# Fitting a nanobody around a phenylalanine

A phenylalanine lies on a strand of our target, with loops and charged side chains nearby. The target is an integrase DNA-binding domain-containing protein from Paraglaciecola, and the binder is a 116-residue nanobody. Nothing here is measured in a lab: every structure and outcome is a computed prediction.

Target sequence: MPENRLKFTLRRLEKLEPVVKRTKFYDTENKGLVLEMFPTGAKFFRTIKRDGSSNRLITVTIGEFPSVTVEMAIKRHCELISEIINGID

Starting nanobody: QVQLQESGGGLVQAGGSLRLSCAASGNTSSIMFMGWYRQAPGKEREFVAGIAGGKTNAADSVKGRFTISRDNAKNTVYLQMNSLKPEDTAVYYCAADIEDDPDEYWGQGTQVTVSS

Backbone model:
Amino acid sequence: MPENRLKFTLRRLEKLEPVVKRTKFYDTENKGLVLEMFPTGAKFFRTIKRDGSSNRLITVTIGEFPSVTVEMAIKRHCELISEIINGID
Amino acid sequence: QVQLQESGGGLVQAGGSLRLSCAASGNTSSIMFMGWYRQAPGKEREFVAGIAGGKTNAADSVKGRFTISRDNAKNTVYLQMNSLKPEDTAVYYCAADIEDDPDEYWGQGTQVTVSS
């Protein structure tokens, strides 16, 4: 299983190996849902989506795991994707 | 956009101390991470110490010797480097990550040289 891709679950995210630099992990179940891990151990959910109208990459921080749960992150991710597709800022 | 300016590097004898500073300027209100990395000749850049999510951490090789702290009013982080060893010789880089900004922000680097 390659390249920091995994199905996001509480157990899998808790067990991620320590990182030595800022590292992105990608949810296999929700395109554009990302967990960014810092060398401090801090983990943040983000939504990444290319904006079709501007052709630029939009990145929005959802919140810090585990205070933001996987379920909450997925919900917010879907809302953000819808907003970006419909041209809402 | 954030600009980072390091200071405090130099030449010091083994066992000595240095204090590095990294001042952030520009759009600093959304800084999520600030920290220090170092790169010795012929080696990859490696994490030294950082602050994010209300937590600090330091690499195992420097724990107990290096301490990171932050002055939020000045948007500045400090790296107190004690009991320096020749293997700490490197260019030290300040780095920051900004909320909702995919770019990485780095300072220009400051040389630390520890002589035996």

Numbering runs sequentially along each chain, without an antibody scheme. That phenylalanine is the target's Phe38, met by the binder's CDR1 loop. CDR2 lies by the target's Pro39 and Thr40, while CDR3 reaches its Arg22 and Thr61.

Each variant is built on the running best and compared with it. Changed residues always belong to the binder, and the partners they touch to the target.

## CDR3 and its neighbouring loops

Pro102 in CDR3 only grazes Arg22 and Thr59. Is P102G bad news for binding?

Result: No, predicted binding is about the same, and the starting design stays. Glycine finds no steady partner, and gains and losses elsewhere seem to cancel.

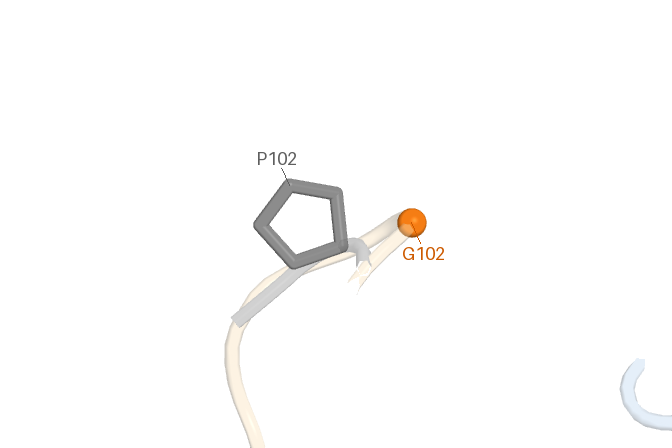
P102G, with no target residue close enough to draw; close-ups show old side chains gray, new ones orange and target residues blue. Each close-up shows one of several predicted models, with close polar atoms joined by dashes; the text counts only contacts that most of the models share.

Phe33 rests against Phe38 and Pro39, Gly50 skims Thr40, and Gly53 skims Phe44 and Glu64. Asp100 touches Thr59 and Val60 and hydrogen-bonds to Thr61. Does F33M+G50S+G53F+D100E help or hinder?

Result: A hindrance, by prediction. No reliable complex emerges, and the changes cannot be blamed separately.

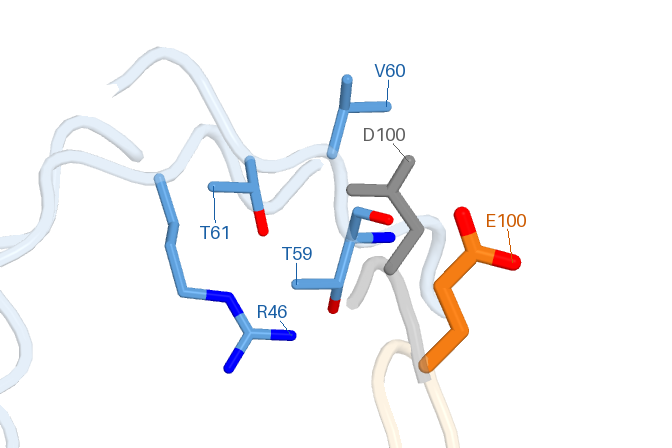
D100E beside the target's Arg46, Thr59, Val60 and Thr61.

Asp100's hydrogen bonds reach both the backbone and side chain of Thr61. What happens if we go with D100Y?

Result: Predicted binding improves, making this the running best. Tyr100 keeps both bonds and the Thr59 contact, and trades Val60 for Arg46. An aromatic ring plausibly suits arginine's flat, charged end. Elsewhere, the binder's Ala52 gains a backbone hydrogen bond to Thr40.

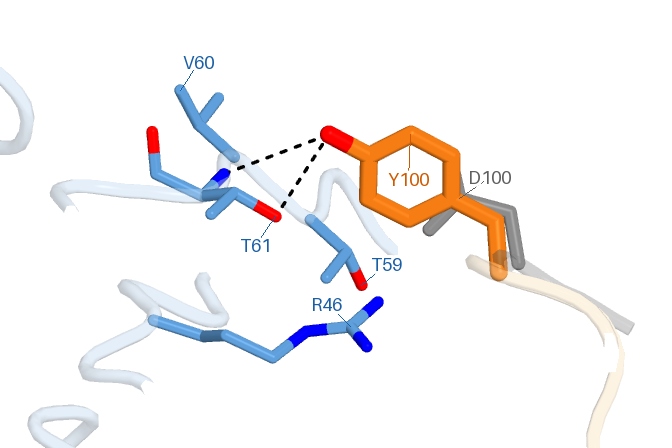
D100Y with the target's Arg46, Thr59, Val60 and Thr61.

## Around the target's Arg22 and Phe38

Asn57 hydrogen-bonds to Pro39's backbone and touches Thr40. Asp97 lies against Phe38 and forms a salt bridge with Arg22, which Asp101 bonds through its backbone and Asp103 brushes. Is N57F+D97S+D101E+D103S bad news?

Result: Yes, predicted binding suffers badly, and the placement becomes uncertain. Removing side chains that supply a hydrogen bond and a salt bridge is a plausible cause.

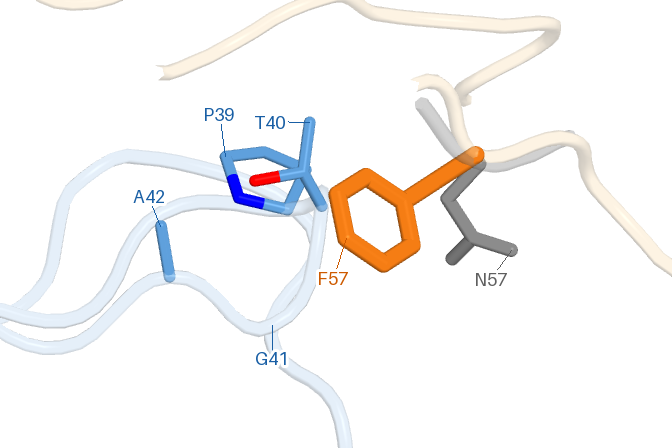
N57F near the target's Pro39, Thr40, Gly41 and Ala42.

Phe33 now covers Phe38, Pro39 and Thr40, with Gly50 just reaching Thr40. Asp97 and Asp101 hold Arg22. What is the verdict on F33L+G50R+D97S+D101E?

Result: A predicted hindrance, with no trustworthy docking. A ring and an acid vanish while a bulky residue replaces glycine, and any of these could matter.

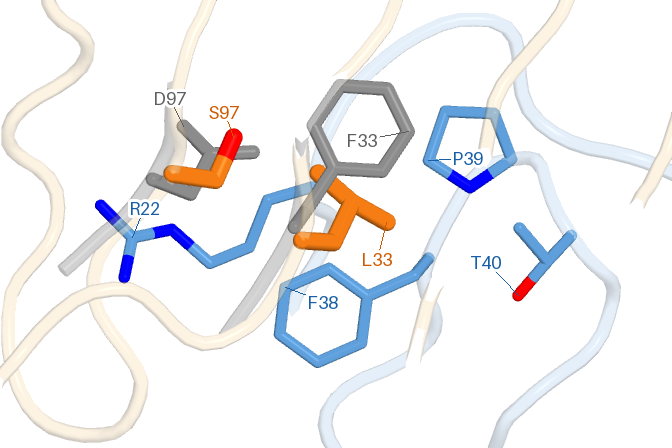
F33L and D97S with the target's Arg22, Phe38, Pro39 and Thr40.

Phe33's ring sits against Phe38, Pro39 and Thr40. What happens with F33Y alone?

Result: Predicted binding gets much weaker, and the model cannot settle on a complex. The added hydroxyl may be hard to accommodate among these particular neighbours, though no contacts confirm that.

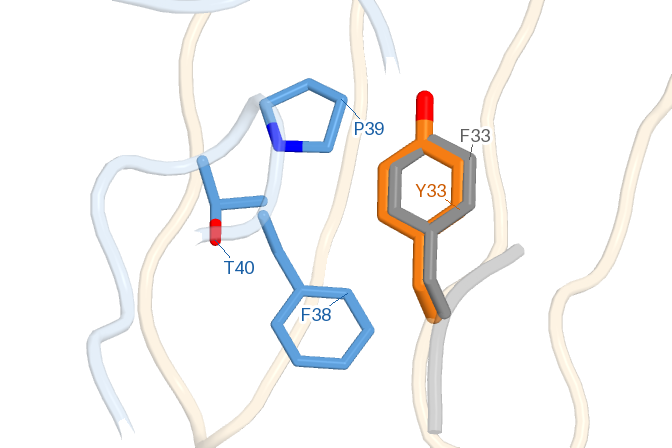
F33Y against the target's Phe38, Pro39 and Thr40.

Asn57 bonds to Pro39's backbone, and Asp97 pairs with Arg22. Is N57T+D97A bad news?

Result: Yes, predicted binding falls steeply, leaving no dependable arrangement. Threonine may be too short for the bond, and alanine cannot form a salt bridge, but their effects are not separated.

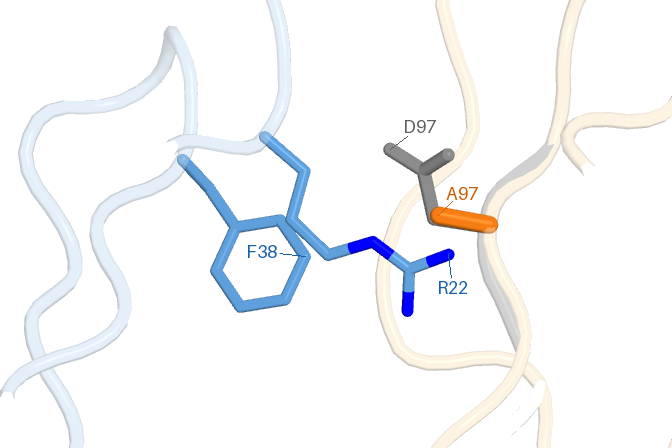
D97A beside the target's Arg22 and Phe38.

## CDR2 and the target's Thr40

Gly50 lies at the edge of Thr40, and Gly53 lightly meets Ala42, Phe44 and Glu64. Is G50A+G53E a help, a hindrance or neither?

Result: A large predicted hindrance, without a credible complex. Either glycine may need to stay small, and the new glutamate could repel the target's Glu64.

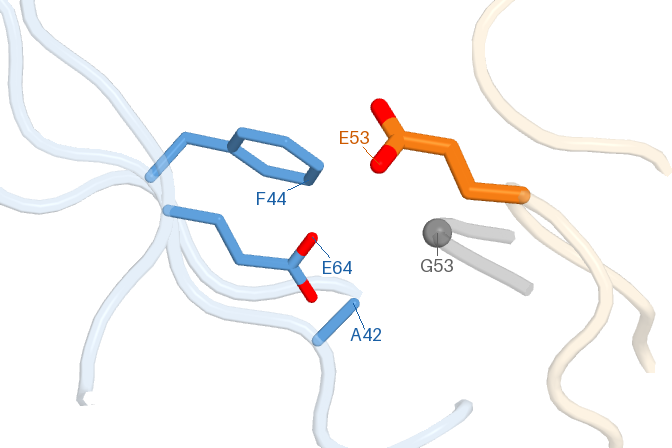
G53E near the target's Ala42, Phe44 and Glu64.

Gly50 has only that faint contact with Thr40. What does G50M do by itself?

Result: Predicted binding gets far weaker, and the binder has no clear placement. A faint contact need not mean spare room: glycine may be what lets the target's loop come close.

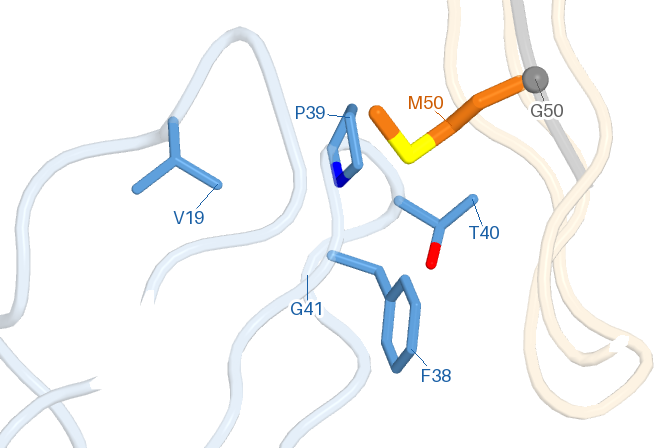
G50M with the target's Val19, Phe38, Pro39, Thr40 and Gly41.

Ala52 touches Phe38 and Thr40 and makes a backbone hydrogen bond to the latter. Is A52I bad news?

Result: Yes, predicted binding drops sharply, with no convincing fit. Isoleucine branches right next to the backbone, which may crowd this spot.

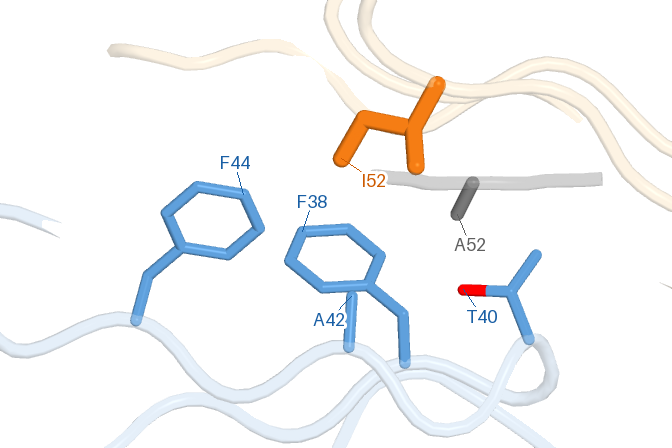
A52I among the target's Phe38, Thr40, Ala42 and Phe44.

## The target's strands, from Ala42 to Thr61

Ala52 meets Phe38 and Thr40, and Lys55 leans on Ala42. Glu99 and Tyr100 both hydrogen-bond to Thr61. What is the verdict on A52V+K55Q+E99Y+Y100W?

Result: A major predicted hindrance, and the docking is unresolved. Valine shares isoleucine's early branch, but the other changes could equally be responsible.

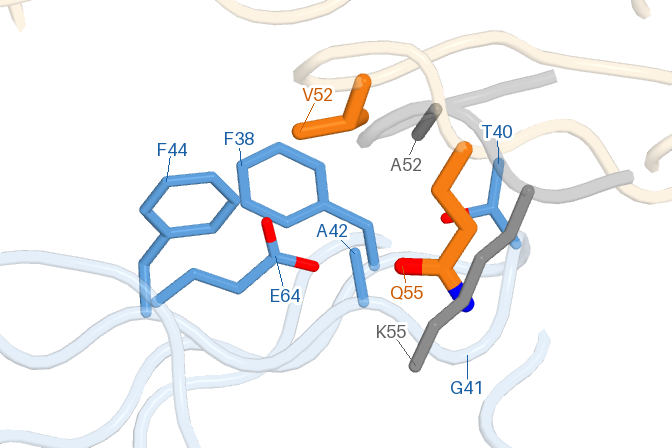
A52V and K55Q with the target's Phe38, Thr40, Gly41, Ala42, Phe44 and Glu64.

Tyr100 lies along Arg46 and Thr59 while bonding to Thr61. What happens if we choose Y100R?

Result: Predicted binding gets weaker. Arg100 merely brushes Thr59, and the bonds to Thr61 are gone. Its positive charge is probably unwelcome beside the target's Arg46.

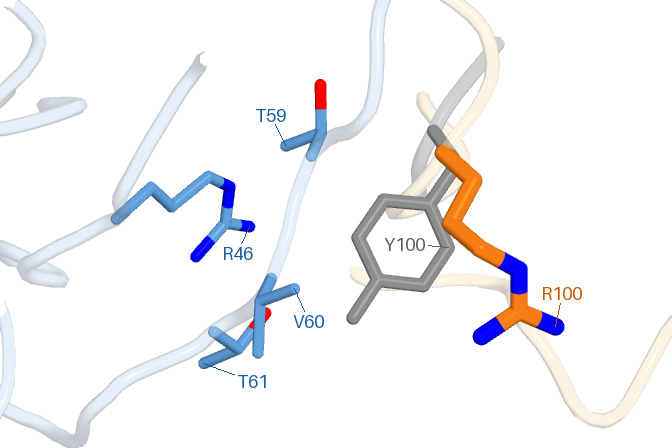
Y100R beside the target's Arg46, Thr59, Val60 and Thr61.

Gly53 skims Ala42, Phe44 and Glu64, while Tyr100 engages Arg46, Thr59 and Thr61. Is G53W+Y100T bad news?

Result: Yes, predicted binding suffers greatly, and no firm complex forms. Tryptophan may overcrowd one site, or threonine may underfill the other.

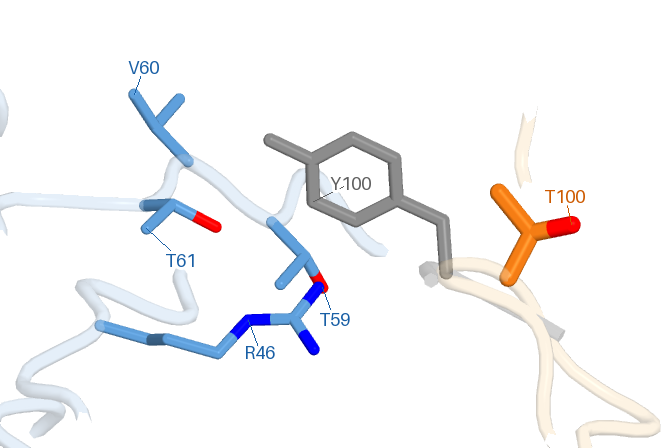
Y100T with the target's Arg46, Thr59, Val60 and Thr61.

Ala52 offers just a methyl side chain to Phe38 and Thr40. Does A52L help or hinder?

Result: A predicted help, and the new running best. Leu52 keeps both neighbours and adds Ala42 and Phe44, though the backbone bond to Thr40 drops out. Leucine branches one carbon farther out than isoleucine, which likely lets it reach this hydrophobic patch without crowding.

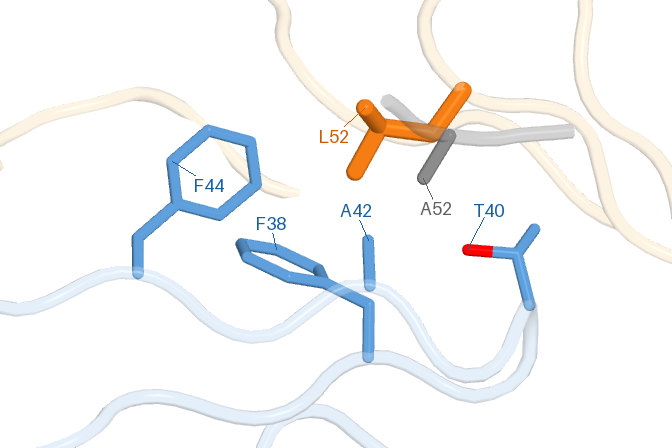
A52L among the target's Phe38, Thr40, Ala42 and Phe44.

## The target's loops and charged rim

Gly50 still hardly reaches Thr40. What happens with G50L?

Result: Predicted binding gets much weaker, with no reliable placement. As with methionine, there seems to be no room for the side chain.

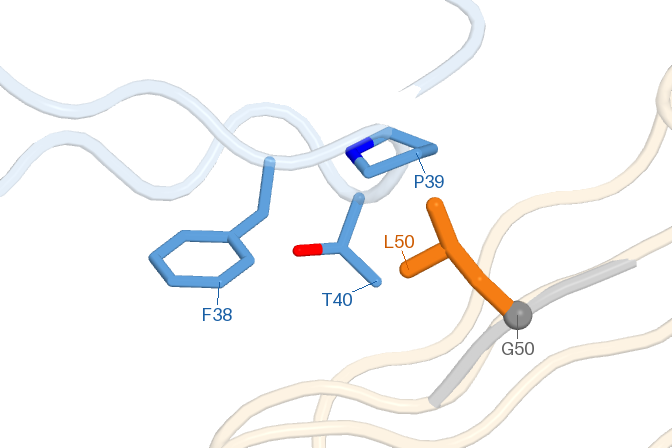
G50L near the target's Phe38, Pro39 and Thr40.

Asp101 contacts Arg22 through a backbone hydrogen bond. Is D101A bad news?

Result: Yes, predicted binding suffers. That bond survives, but the binder's Asp97 loses its salt bridge to Arg22, and Tyr100 its bonds to Thr61. The aspartate may help hold CDR3 in shape.

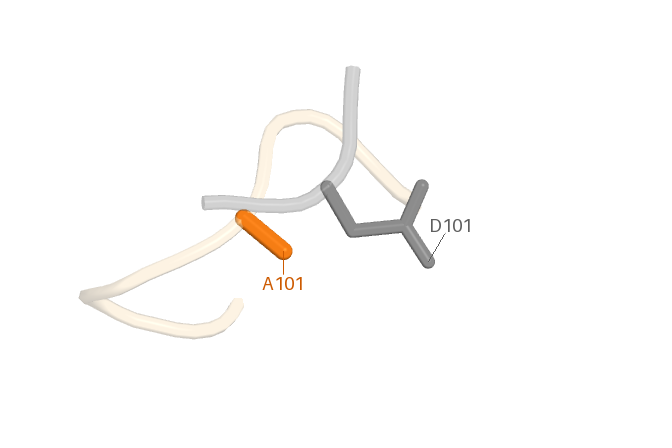
D101A, with no target residue close enough to draw.

Met32 touches Phe38 and Phe44, and Phe33 covers Phe38, Pro39 and Thr40. Lys55 grazes Thr40 and Glu64, while Ile98 makes a backbone bond to Arg22. What is the verdict on M32I+F33Y+K55R+I98L?

Result: A predicted help, and all four changes enter the running best. Arg55 forms a salt bridge with Glu64, Ile32 retains only Phe38, and Tyr33 and Leu98 keep their predecessors' contacts. The bridge is an attractive explanation, but nothing isolates it. The contacts do not explain why F33Y, so costly alone earlier, is tolerated here.

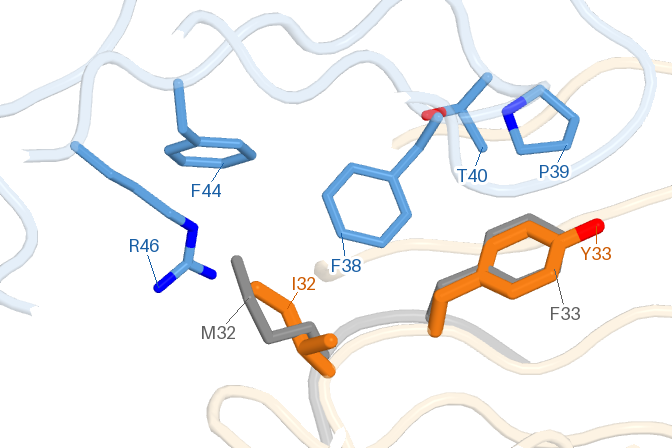
F33Y and M32I with the target's Phe38, Pro39, Thr40, Phe44 and Arg46.

Gly50 sits just off Thr40, and Arg55 pairs with Glu64. What happens if we go with G50E+R55Q?

Result: Predicted binding gets far weaker, and the complex is uncertain. Filling the glycine's space and removing the bridging charge could both contribute.

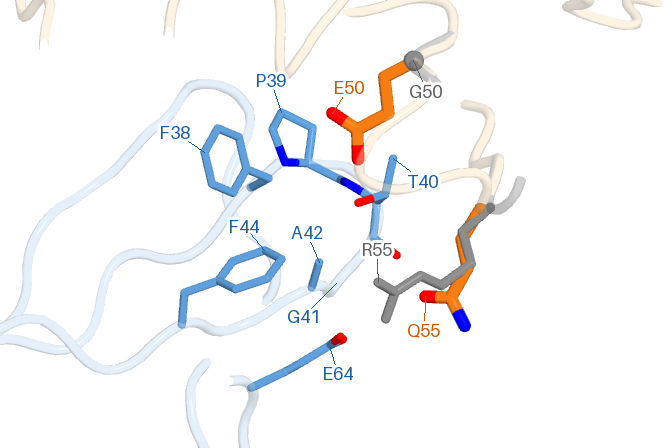
G50E and R55Q with the target's Phe38 through Ala42, Phe44 and Glu64.

Pro102 brushes Arg22, and Glu104 now only skims Lys21. Is P102D+E104M bad news?

Result: No, good news: predicted binding rises, and this becomes the running best. Asp102 forms a salt bridge with Lys24, despite the like-charged Glu36 nearby. Met104 has no lasting partner, and the binder's Tyr100 regains contact with Arg46. The new bridge may drive the gain, though neither change is tested alone.

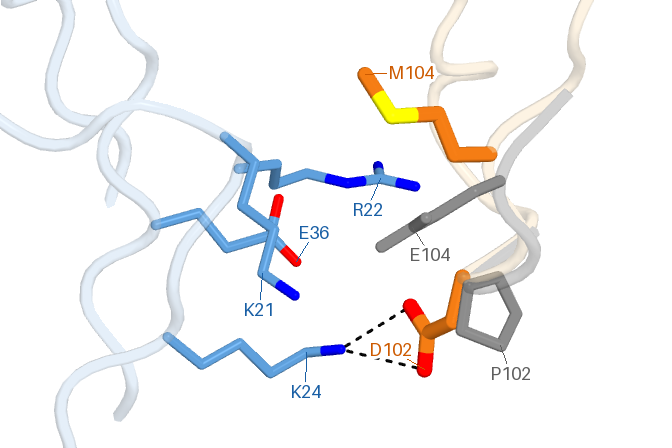
P102D and E104M with the target's Lys21, Arg22, Lys24 and Glu36.

## What this target wants

The best design overall carries M32I+F33Y+A52L+K55R+I98L+D100Y+P102D+E104M. It is predicted to bind far better than the start, with a confidently modelled interface.

Final nanobody: QVQLQESGGGLVQAGGSLRLSCAASGNTSSIIYMGWYRQAPGKEREFVAGILGGRTNAADSVKGRFTISRDNAKNTVYLQMNSLKPEDTAVYYCAADLEYDDDMYWGQGTQVTVSS

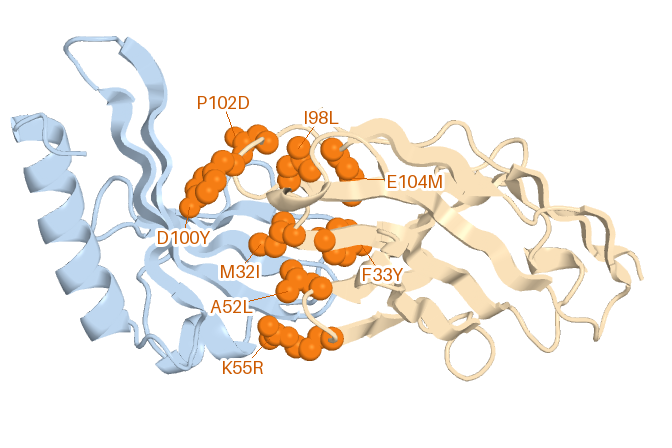
The final complex, with the target pale blue, the binder pale orange and side chains that differ from the start as orange spheres.

The predictions favor hydrophobic cover for the target's Phe38, from binder positions 32, 33 and 52. Leucine at 52 extends that cover to Ala42 and Phe44, and tyrosine at 100 suits Arg46 while bonding to Thr61. These two are the only gains traced to single changes. The binder's framework residues Tyr37 and Phe47 hold the loop at Val20, and its Asn57 bonds to Pro39's backbone.

Around that centre, the predictions favor matched charges, although this evidence comes from combined changes: binder Asp97 for target Arg22, Asp102 for Lys24, and Arg55 for Glu64. The binder's Asp101 appears worth keeping for CDR3's shape.

They disfavor replacing the binder's Gly50, putting isoleucine at 52 or putting arginine at 100. Gly53 is safest left alone, though it is never changed singly. Position 33 appears to want an aromatic ring, with tyrosine acceptable only in the right surroundings.